Student: The target is DNA primase from Hyphomicrobiales: MTAPRRIAFQRIAEAAIQHADAIVTRWLPGGKREGSEWCALNPMRADGRKGSFKVNLKSGKWGDFATGDRGGDLIALAAYLHRLDQGEAAKKLADMLGIDAYE

The starting nanobody, numbered sequentially along its chain, is: QVQLQESGGGLVQPGGSLRLSCAASGFTVDDYFMSWVRQAPGEGREWVSSIAPGSNRTYYADSVKGRFTIARDNVKNTLYLLMDSLKSDDTAVYYCARLDFGPLRRSRNYWGQGTQVTVSS

Backbone model:
């Protein structure tokens, strides 16, 4: 045994971004594509504000301009949308993608 | 009830080609994301390619882009992976999978038993 098992965050995020359109449109239904971004209502808020939540489908960066919530990849988005910590979100995303979660 | 059977693996030389098939039963392949995932000896599973339900939208890992093609035959209810320009690094067991792309929940993924692809000089 050479090292403790580490979650493969970068490999998982890279695999997720390769499916960004499929994942993000399913997580944020009813949105609209504007260039490289998916623009939608933020499902974590009760108010129906138009287009305040944006996810960049090439980078995975996302934000809600109304609340200031933001993140740098689809793992962070999964954590935000599903109220999970980063490690649990990464593991669930790896399972969804059919890959190992660990380095 | 859901079953996936891969075939078409074998021994090939570097630069060679293979076509993998995955016969599906118990569901319609066009209704689900279908994927190829591979596992080399002593390594973890690596996603290779996916095809979206009801569309021509396809996805490829960077390591196989331009060399592999995923396809679906809805008449035969069969998924294919056409592999060209094979390299020794492509040696693995290749699995056909129905992966659940949706809200993060307990996974309902289904896997075939795999077919061995060996690329050796």

Tutor: All the structures and binding effects here are computed estimates that only experiments could confirm.

Student: Does Leu104Tyr disrupt the binder's association with the target?

Tutor: Yes, predicted association is severely disrupted. Leu104, in the binder's CDR3 loop, nestles among target Trp27, Ala78, His82, Lys92, Leu93 and Met96. Tyrosine yields no reliable pose, perhaps because its ring and hydroxyl cannot fit this largely nonpolar pocket. The starting design remains our baseline.

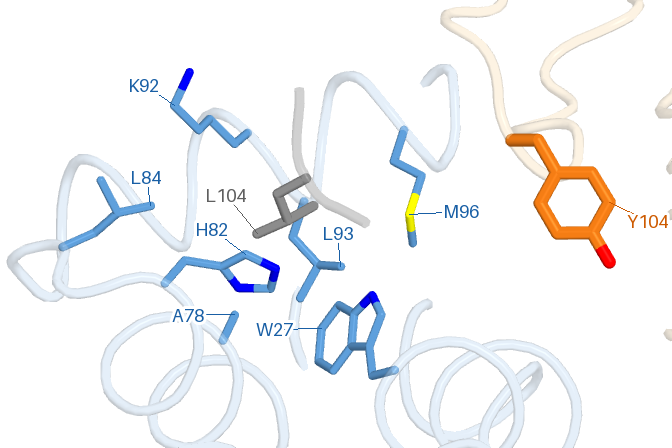
Leu104Tyr overlaid on the earlier pose, with the old side chain gray, the new one orange and target residues, including Trp27, His82 and Met96, blue. The close-ups each come from a single predicted structure, whose polar contacts are dashed; the text counts only contacts that most of the models share.

Student: Does the binder bind the target better with Arg57Glu?

Tutor: No, it is predicted to bind far worse. Arg57 in CDR2 forms a salt bridge with target Asp21, whereas glutamate finds no stable partner. Binder Tyr59 also loses its hydrogen bond and packing with Asp21. Placing a negative charge near that aspartate probably unsettles the whole patch.

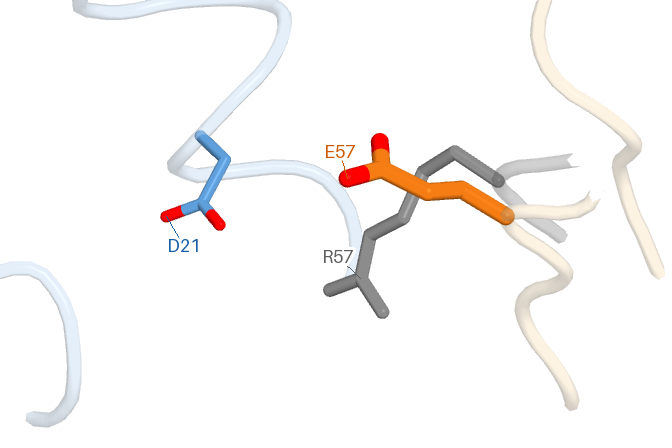
Arg57Glu beside target Asp21.

Student: I'm deciding whether to order Gly102Met. Does it bind better or worse than the baseline?

Tutor: Worse; modelled binding drops sharply. The backbone of Gly102 in CDR3 hydrogen-bonds to target Trp27. Methionine gives that up and leans against target Arg26, while binder Pro103 replaces Leu104 against Trp27. Adding a side chain seems to shift the loop out of its preferred seat.

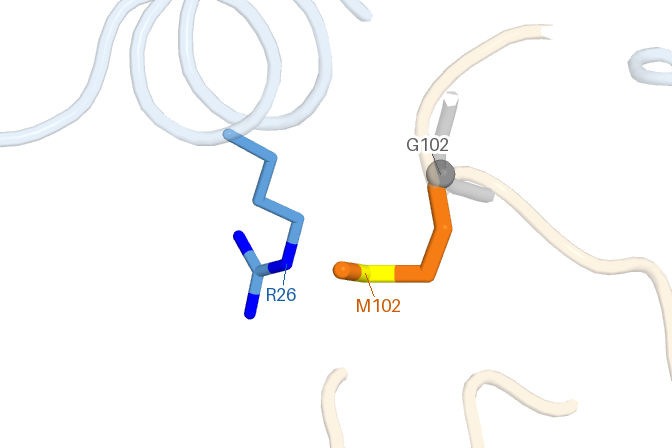
Gly102Met beside target Arg26.

Student: Before I put Leu104Ile on the order sheet, does it hurt binding?

Tutor: No, it's predicted to be essentially neutral. Isoleucine still touches target Trp27, His82, Lys92 and Leu93, though it misses Ala78 and Met96, and binder Phe33 loses contact with target Arg26. A similarly sized hydrophobic residue apparently serves well enough. The baseline keeps leucine.

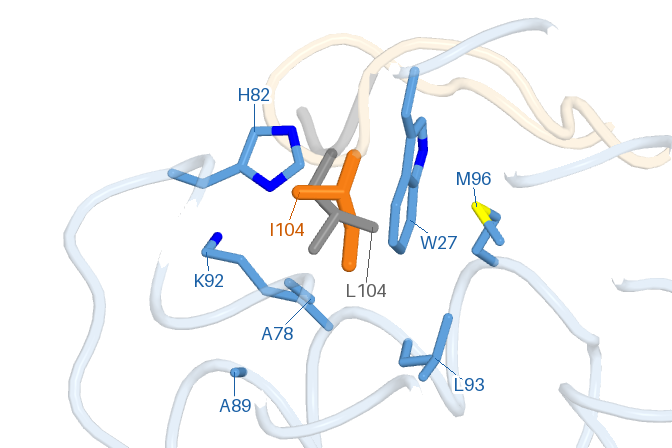
Leu104Ile among target Trp27, His82, Lys92 and Leu93.

Student: Does Asp100Gly in the binder disrupt association?

Tutor: Yes, computed association is badly disrupted, with no dependable pose. This CDR3 aspartate only grazes target Met96, so its contacts don't explain the loss. Glycine may make the loop too flexible to hold its neighbors in place.

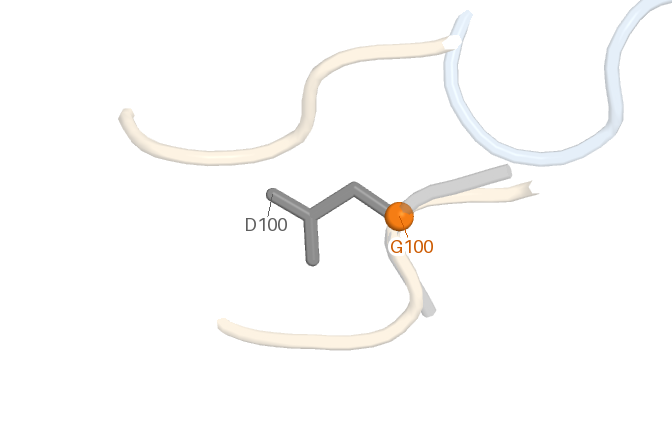
The binder's Asp100Gly, with no target residue near enough to show.

Student: Is binding better with Phe101His?

Tutor: No, the prediction is much worse. Phe101 in CDR3 rests against target His19, Met96 and Leu97, and its backbone hydrogen-bonds to target Arg26. The histidine variant cannot be placed with confidence. Its smaller, more polar ring is probably a poor match for the greasy methionine and leucine.

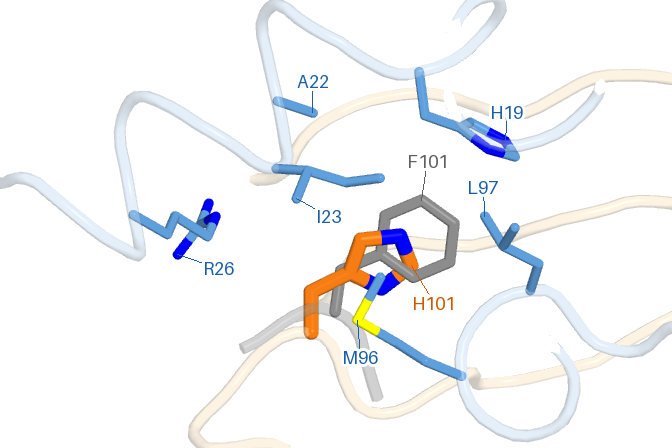
Phe101His near target His19, Arg26, Met96 and Leu97.

Student: If I order Leu104Gln, should I expect better or worse binding than the baseline?

Tutor: Worse; predicted binding falls steeply, and no convincing pose emerges. Glutamine is close to leucine in size, but burying its amide beside target Trp27, Leu93 and Met96 would likely cost hydrogen bonds to water without replacing them.

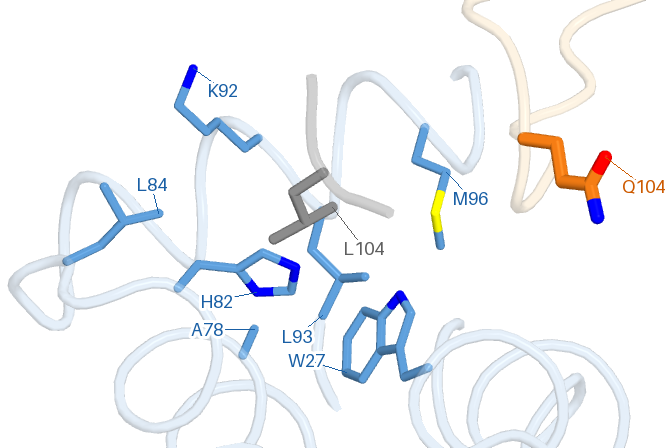
Leu104Gln overlaid on the earlier pose, near target Trp27, Leu93 and Met96.

Student: Before I list Ser50Thr for ordering, does it hurt binding?

Tutor: No, it actually helps in the predictions. Ser50 in CDR2 hydrogen-bonds to target His19. Threonine preserves that bond and adds packing against the same histidine, plausibly through its extra methyl group. Binder Arg45 loses a backbone hydrogen bond to target Asp100, but the balance is favorable, and Ser50Thr joins the baseline.

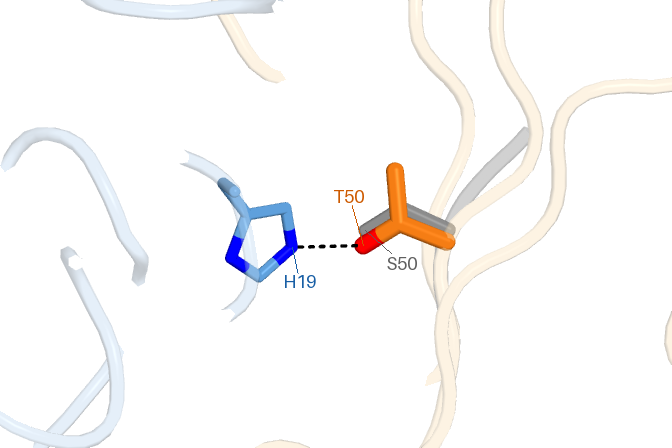
Ser50Thr beside target His19.

Student: On this new baseline, does Leu104Gly disrupt association?

Tutor: Yes, modelled association weakens. The leucine's pocket contacts vanish, and glycine makes only a backbone hydrogen bond to target Lys92. Binder Pro103 now meets target Trp27 and bonds through its backbone to His82, which may partly compensate for the missing side chain.

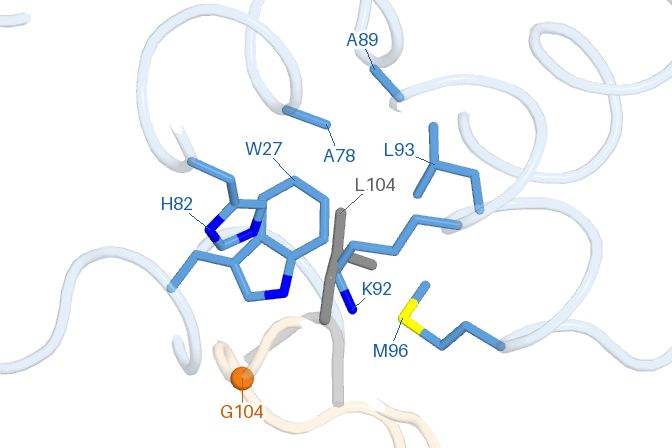
Leu104Gly among target Trp27, His82 and Lys92.

Student: Does the binder do better with Phe33Tyr?

Tutor: No, it is expected to bind worse. Phe33 in CDR1 lies against target Ala22 and Arg26, while tyrosine keeps only the Ala22 contact. The added hydroxyl may nudge the ring away from the arginine.

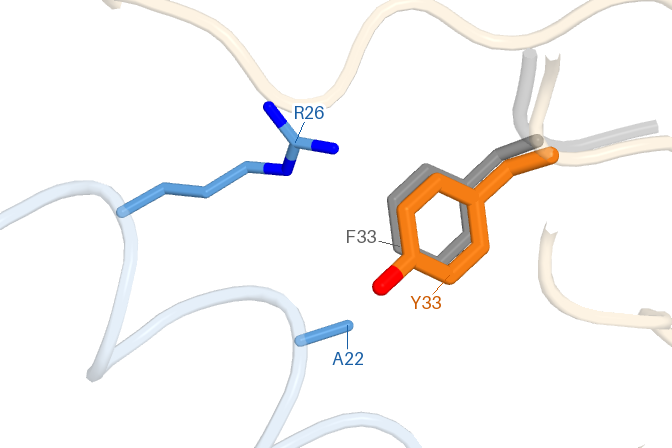
Phe33Tyr beside target Ala22 and Arg26.

Student: I'm considering Pro53Gln. Is it better or worse than the baseline?

Tutor: Worse; computed binding drops. Either residue at this CDR2 position merely brushes target Arg26, so the contacts offer no explanation. Proline's rigidity might help shape the loop.

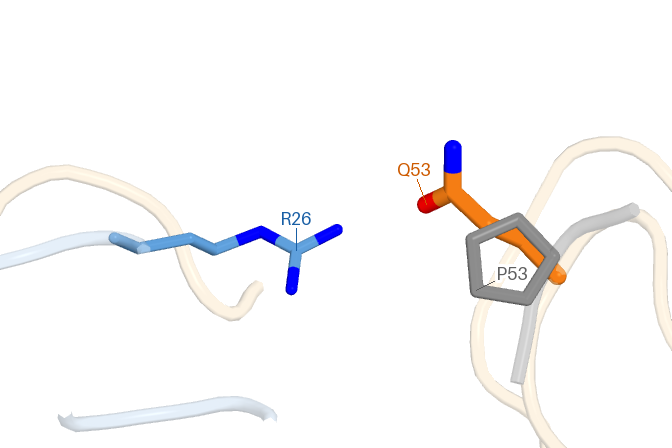
Pro53Gln near target Arg26.

Student: Before Leu99Arg goes on the order sheet, does it hurt binding?

Tutor: Yes, predicted binding suffers greatly. Leu99 in CDR3 touches target Leu97. Arginine retains that contact and adds hydrogen bonds to the backbone of target Met96 and Leu97. However, binder Phe101 trades Leu97 for Met96, and binder Arg57 ends up near the like-charged target Arg33. The new bonds probably cannot repay the cost of partly burying a charge.

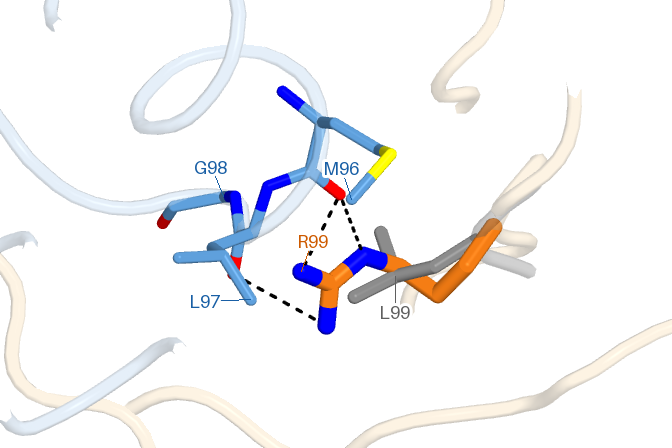
Leu99Arg beside target Met96, Leu97 and Gly98.

Student: Does Arg106Asp disrupt association?

Tutor: No, modelled association is essentially unaffected. Neither residue at this CDR3 position makes lasting contact with the target, which may be why reversing the charge is tolerated. Binder Phe101 picks up target Met96, but the mutation isn't carried forward.

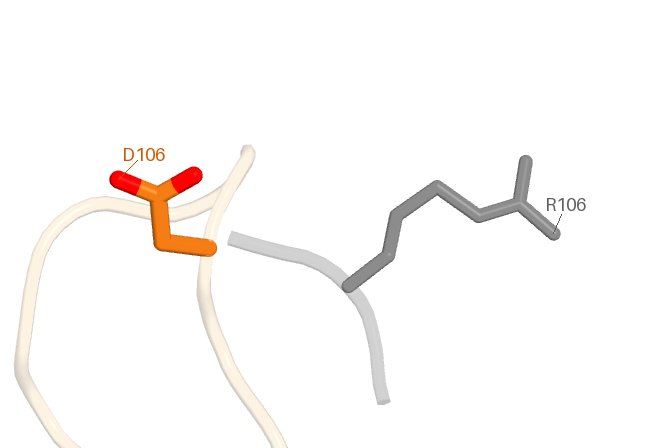
Arg106Asp, with the old binder overlaid on the new pose and no target residue close enough to show.

Student: With Thr50 in place, does Leu104Ile improve binding?

Tutor: No, the prediction is again about the same. As in the earlier step, isoleucine keeps most of the pocket but loses target Ala78 and Met96. Binder Arg105 gains a hydrogen bond to the backbone of target His82, with no clear net benefit. Leucine stays.

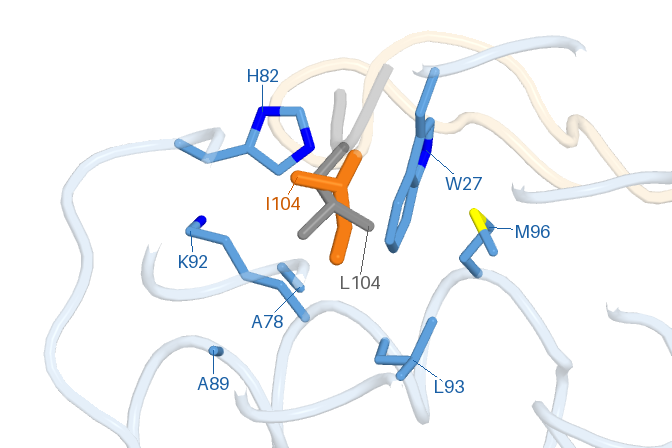
Leu104Ile among target Trp27, Ala78, His82 and Met96.

Student: I'm weighing an order for Leu99Phe. Does it bind better or worse than the baseline?

Tutor: Better; predicted binding improves. Phenylalanine keeps the contact with target Leu97 and extends to Gly98, whose lack of a side chain may give the flat ring a surface to lie on. Elsewhere, binder Arg45 hydrogen-bonds to the backbone of target Ile99, and binder Leu104 regains a backbone hydrogen bond to target His82. The baseline is now Ser50Thr+Leu99Phe.

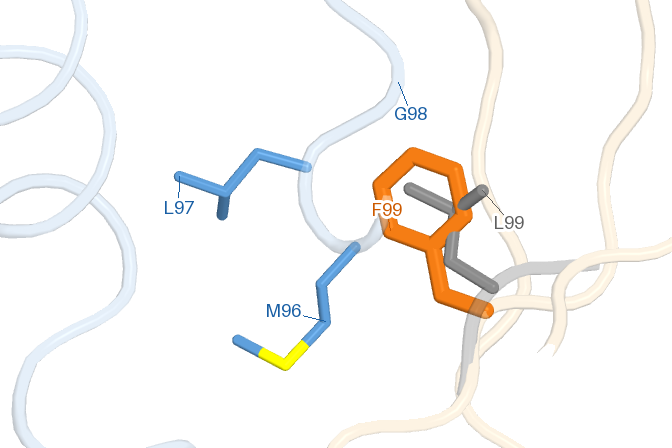
Leu99Phe beside target Met96, Leu97 and Gly98.

Student: Before I add Leu104Lys to the order, does it hurt binding?

Tutor: Yes, computed binding suffers heavily. Leucine's packing with target Trp27, His82, Lys92, Leu93 and Met96 gives way to just a backbone hydrogen bond with Lys92, and binder Arg45 lets go of target Ile99. A positive charge seems ill suited to a greasy pocket already bordered by lysine.

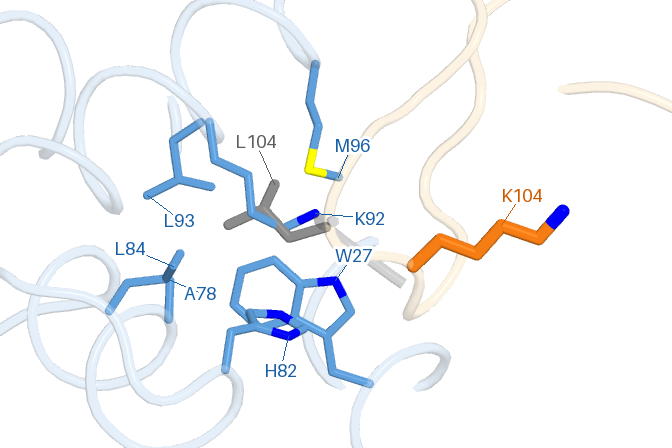
Leu104Lys near target Trp27, His82, Lys92 and Met96.

Student: Does Phe99Gln disrupt association?

Tutor: Yes, strongly, according to the predictions. Glutamine exchanges the ring's packing against target Leu97 and Gly98 for hydrogen bonds to the backbone of Met96 and Leu97. Binder Arg45 also loses its bond to target Ile99. Together with the arginine result, this suggests that nonpolar coverage matters more here than extra hydrogen bonds.

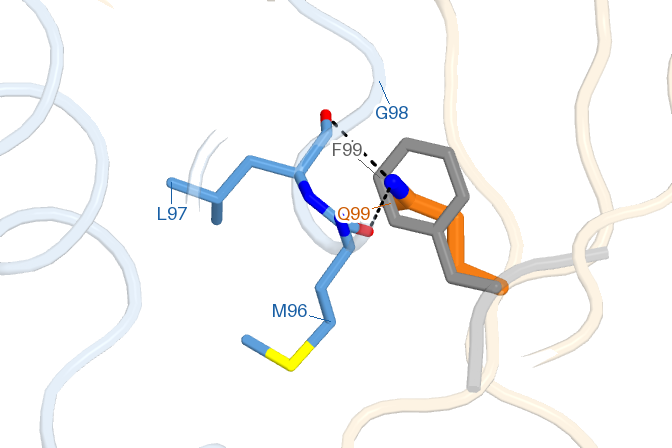
Phe99Gln beside target Met96, Leu97 and Gly98.

Student: Does the binder bind better with Arg57Ser?

Tutor: No, modelled binding is far worse. Serine loses the salt bridge to target Asp21 and finds no substitute, while binder Arg45 parts from target Ile99. Since a neutral residue also fares badly, the glutamate result probably reflects lost attraction, beyond any repulsion.

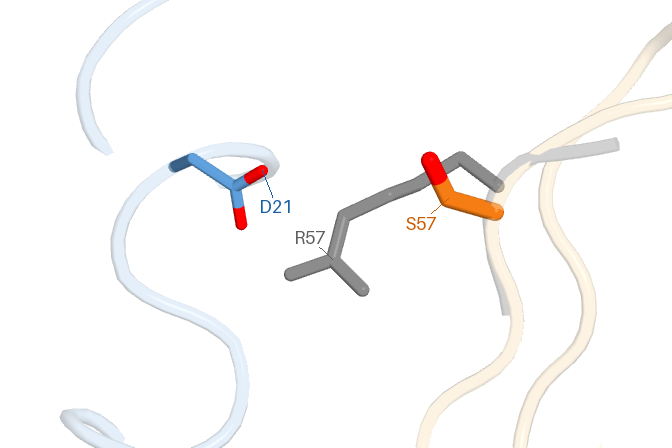
Arg57Ser near target Asp21.

Student: I'm deciding on Asn109Phe. Is it better or worse than the baseline?

Tutor: Worse; expected binding drops a long way. Asn109 in CDR3 hydrogen-bonds to the backbone of target Asp95 and Met96, near a helix end. Phenylalanine's side chain cannot do that and instead settles on target Gly98, which binder Phe99 and Trp111 no longer touch. It appears to sacrifice useful bonds while crowding out its neighbors.

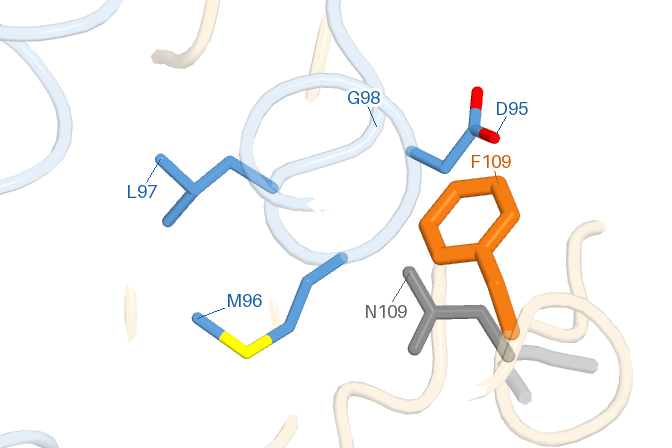
Asn109Phe near target Asp95, Met96, Leu97 and Gly98.

Student: Which design comes out best overall?

Tutor: Ser50Thr+Leu99Phe, which is predicted to bind far better than the start and has a confidently modelled interface. Its sequence is: QVQLQESGGGLVQPGGSLRLSCAASGFTVDDYFMSWVRQAPGEGREWVSTIAPGSNRTYYADSVKGRFTIARDNVKNTLYLLMDSLKSDDTAVYYCARFDFGPLRRSRNYWGQGTQVTVSS

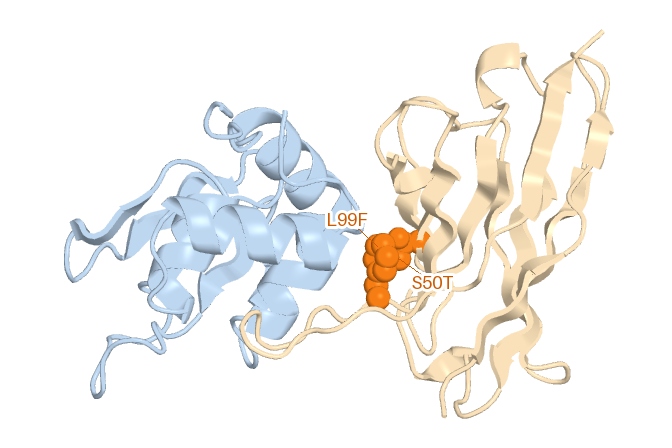
The final complex, with the target pale blue, the binder pale orange and the Ser50Thr+Leu99Phe side chains as orange spheres.

Student: So what does this target want from a binder?

Tutor: The predictions favor a well-fitted hydrophobic core supplied by CDR3. Binder Phe99 covers target Leu97 and Gly98, and binder Phe101 sits against target His19, Ala22, Ile23 and Met96. Binder position 104 suits leucine or isoleucine in the pocket around target Trp27, His82 and Leu93.

Around that core, they favor specific polar partners: binder Thr50 for target His19, binder Arg57 alongside Tyr59 for target Asp21, and binder Asn109 for the target backbone at Asp95 and Met96. At binder position 33, phenylalanine is preferred to tyrosine. The binder's Pro53, Asp100 and Gly102 are also worth keeping, possibly for loop shape, while position 106 tolerates either charge.

They argue against polar or charged replacements at binder positions 99, 101 and 104, against tyrosine or glycine in the pocket, and against giving up the Arg57 salt bridge. More hydrophobic bulk is not automatically useful either: phenylalanine improves predicted binding at 99, where it extends existing packing, but greatly weakens it at 109, where it replaces hydrogen bonds.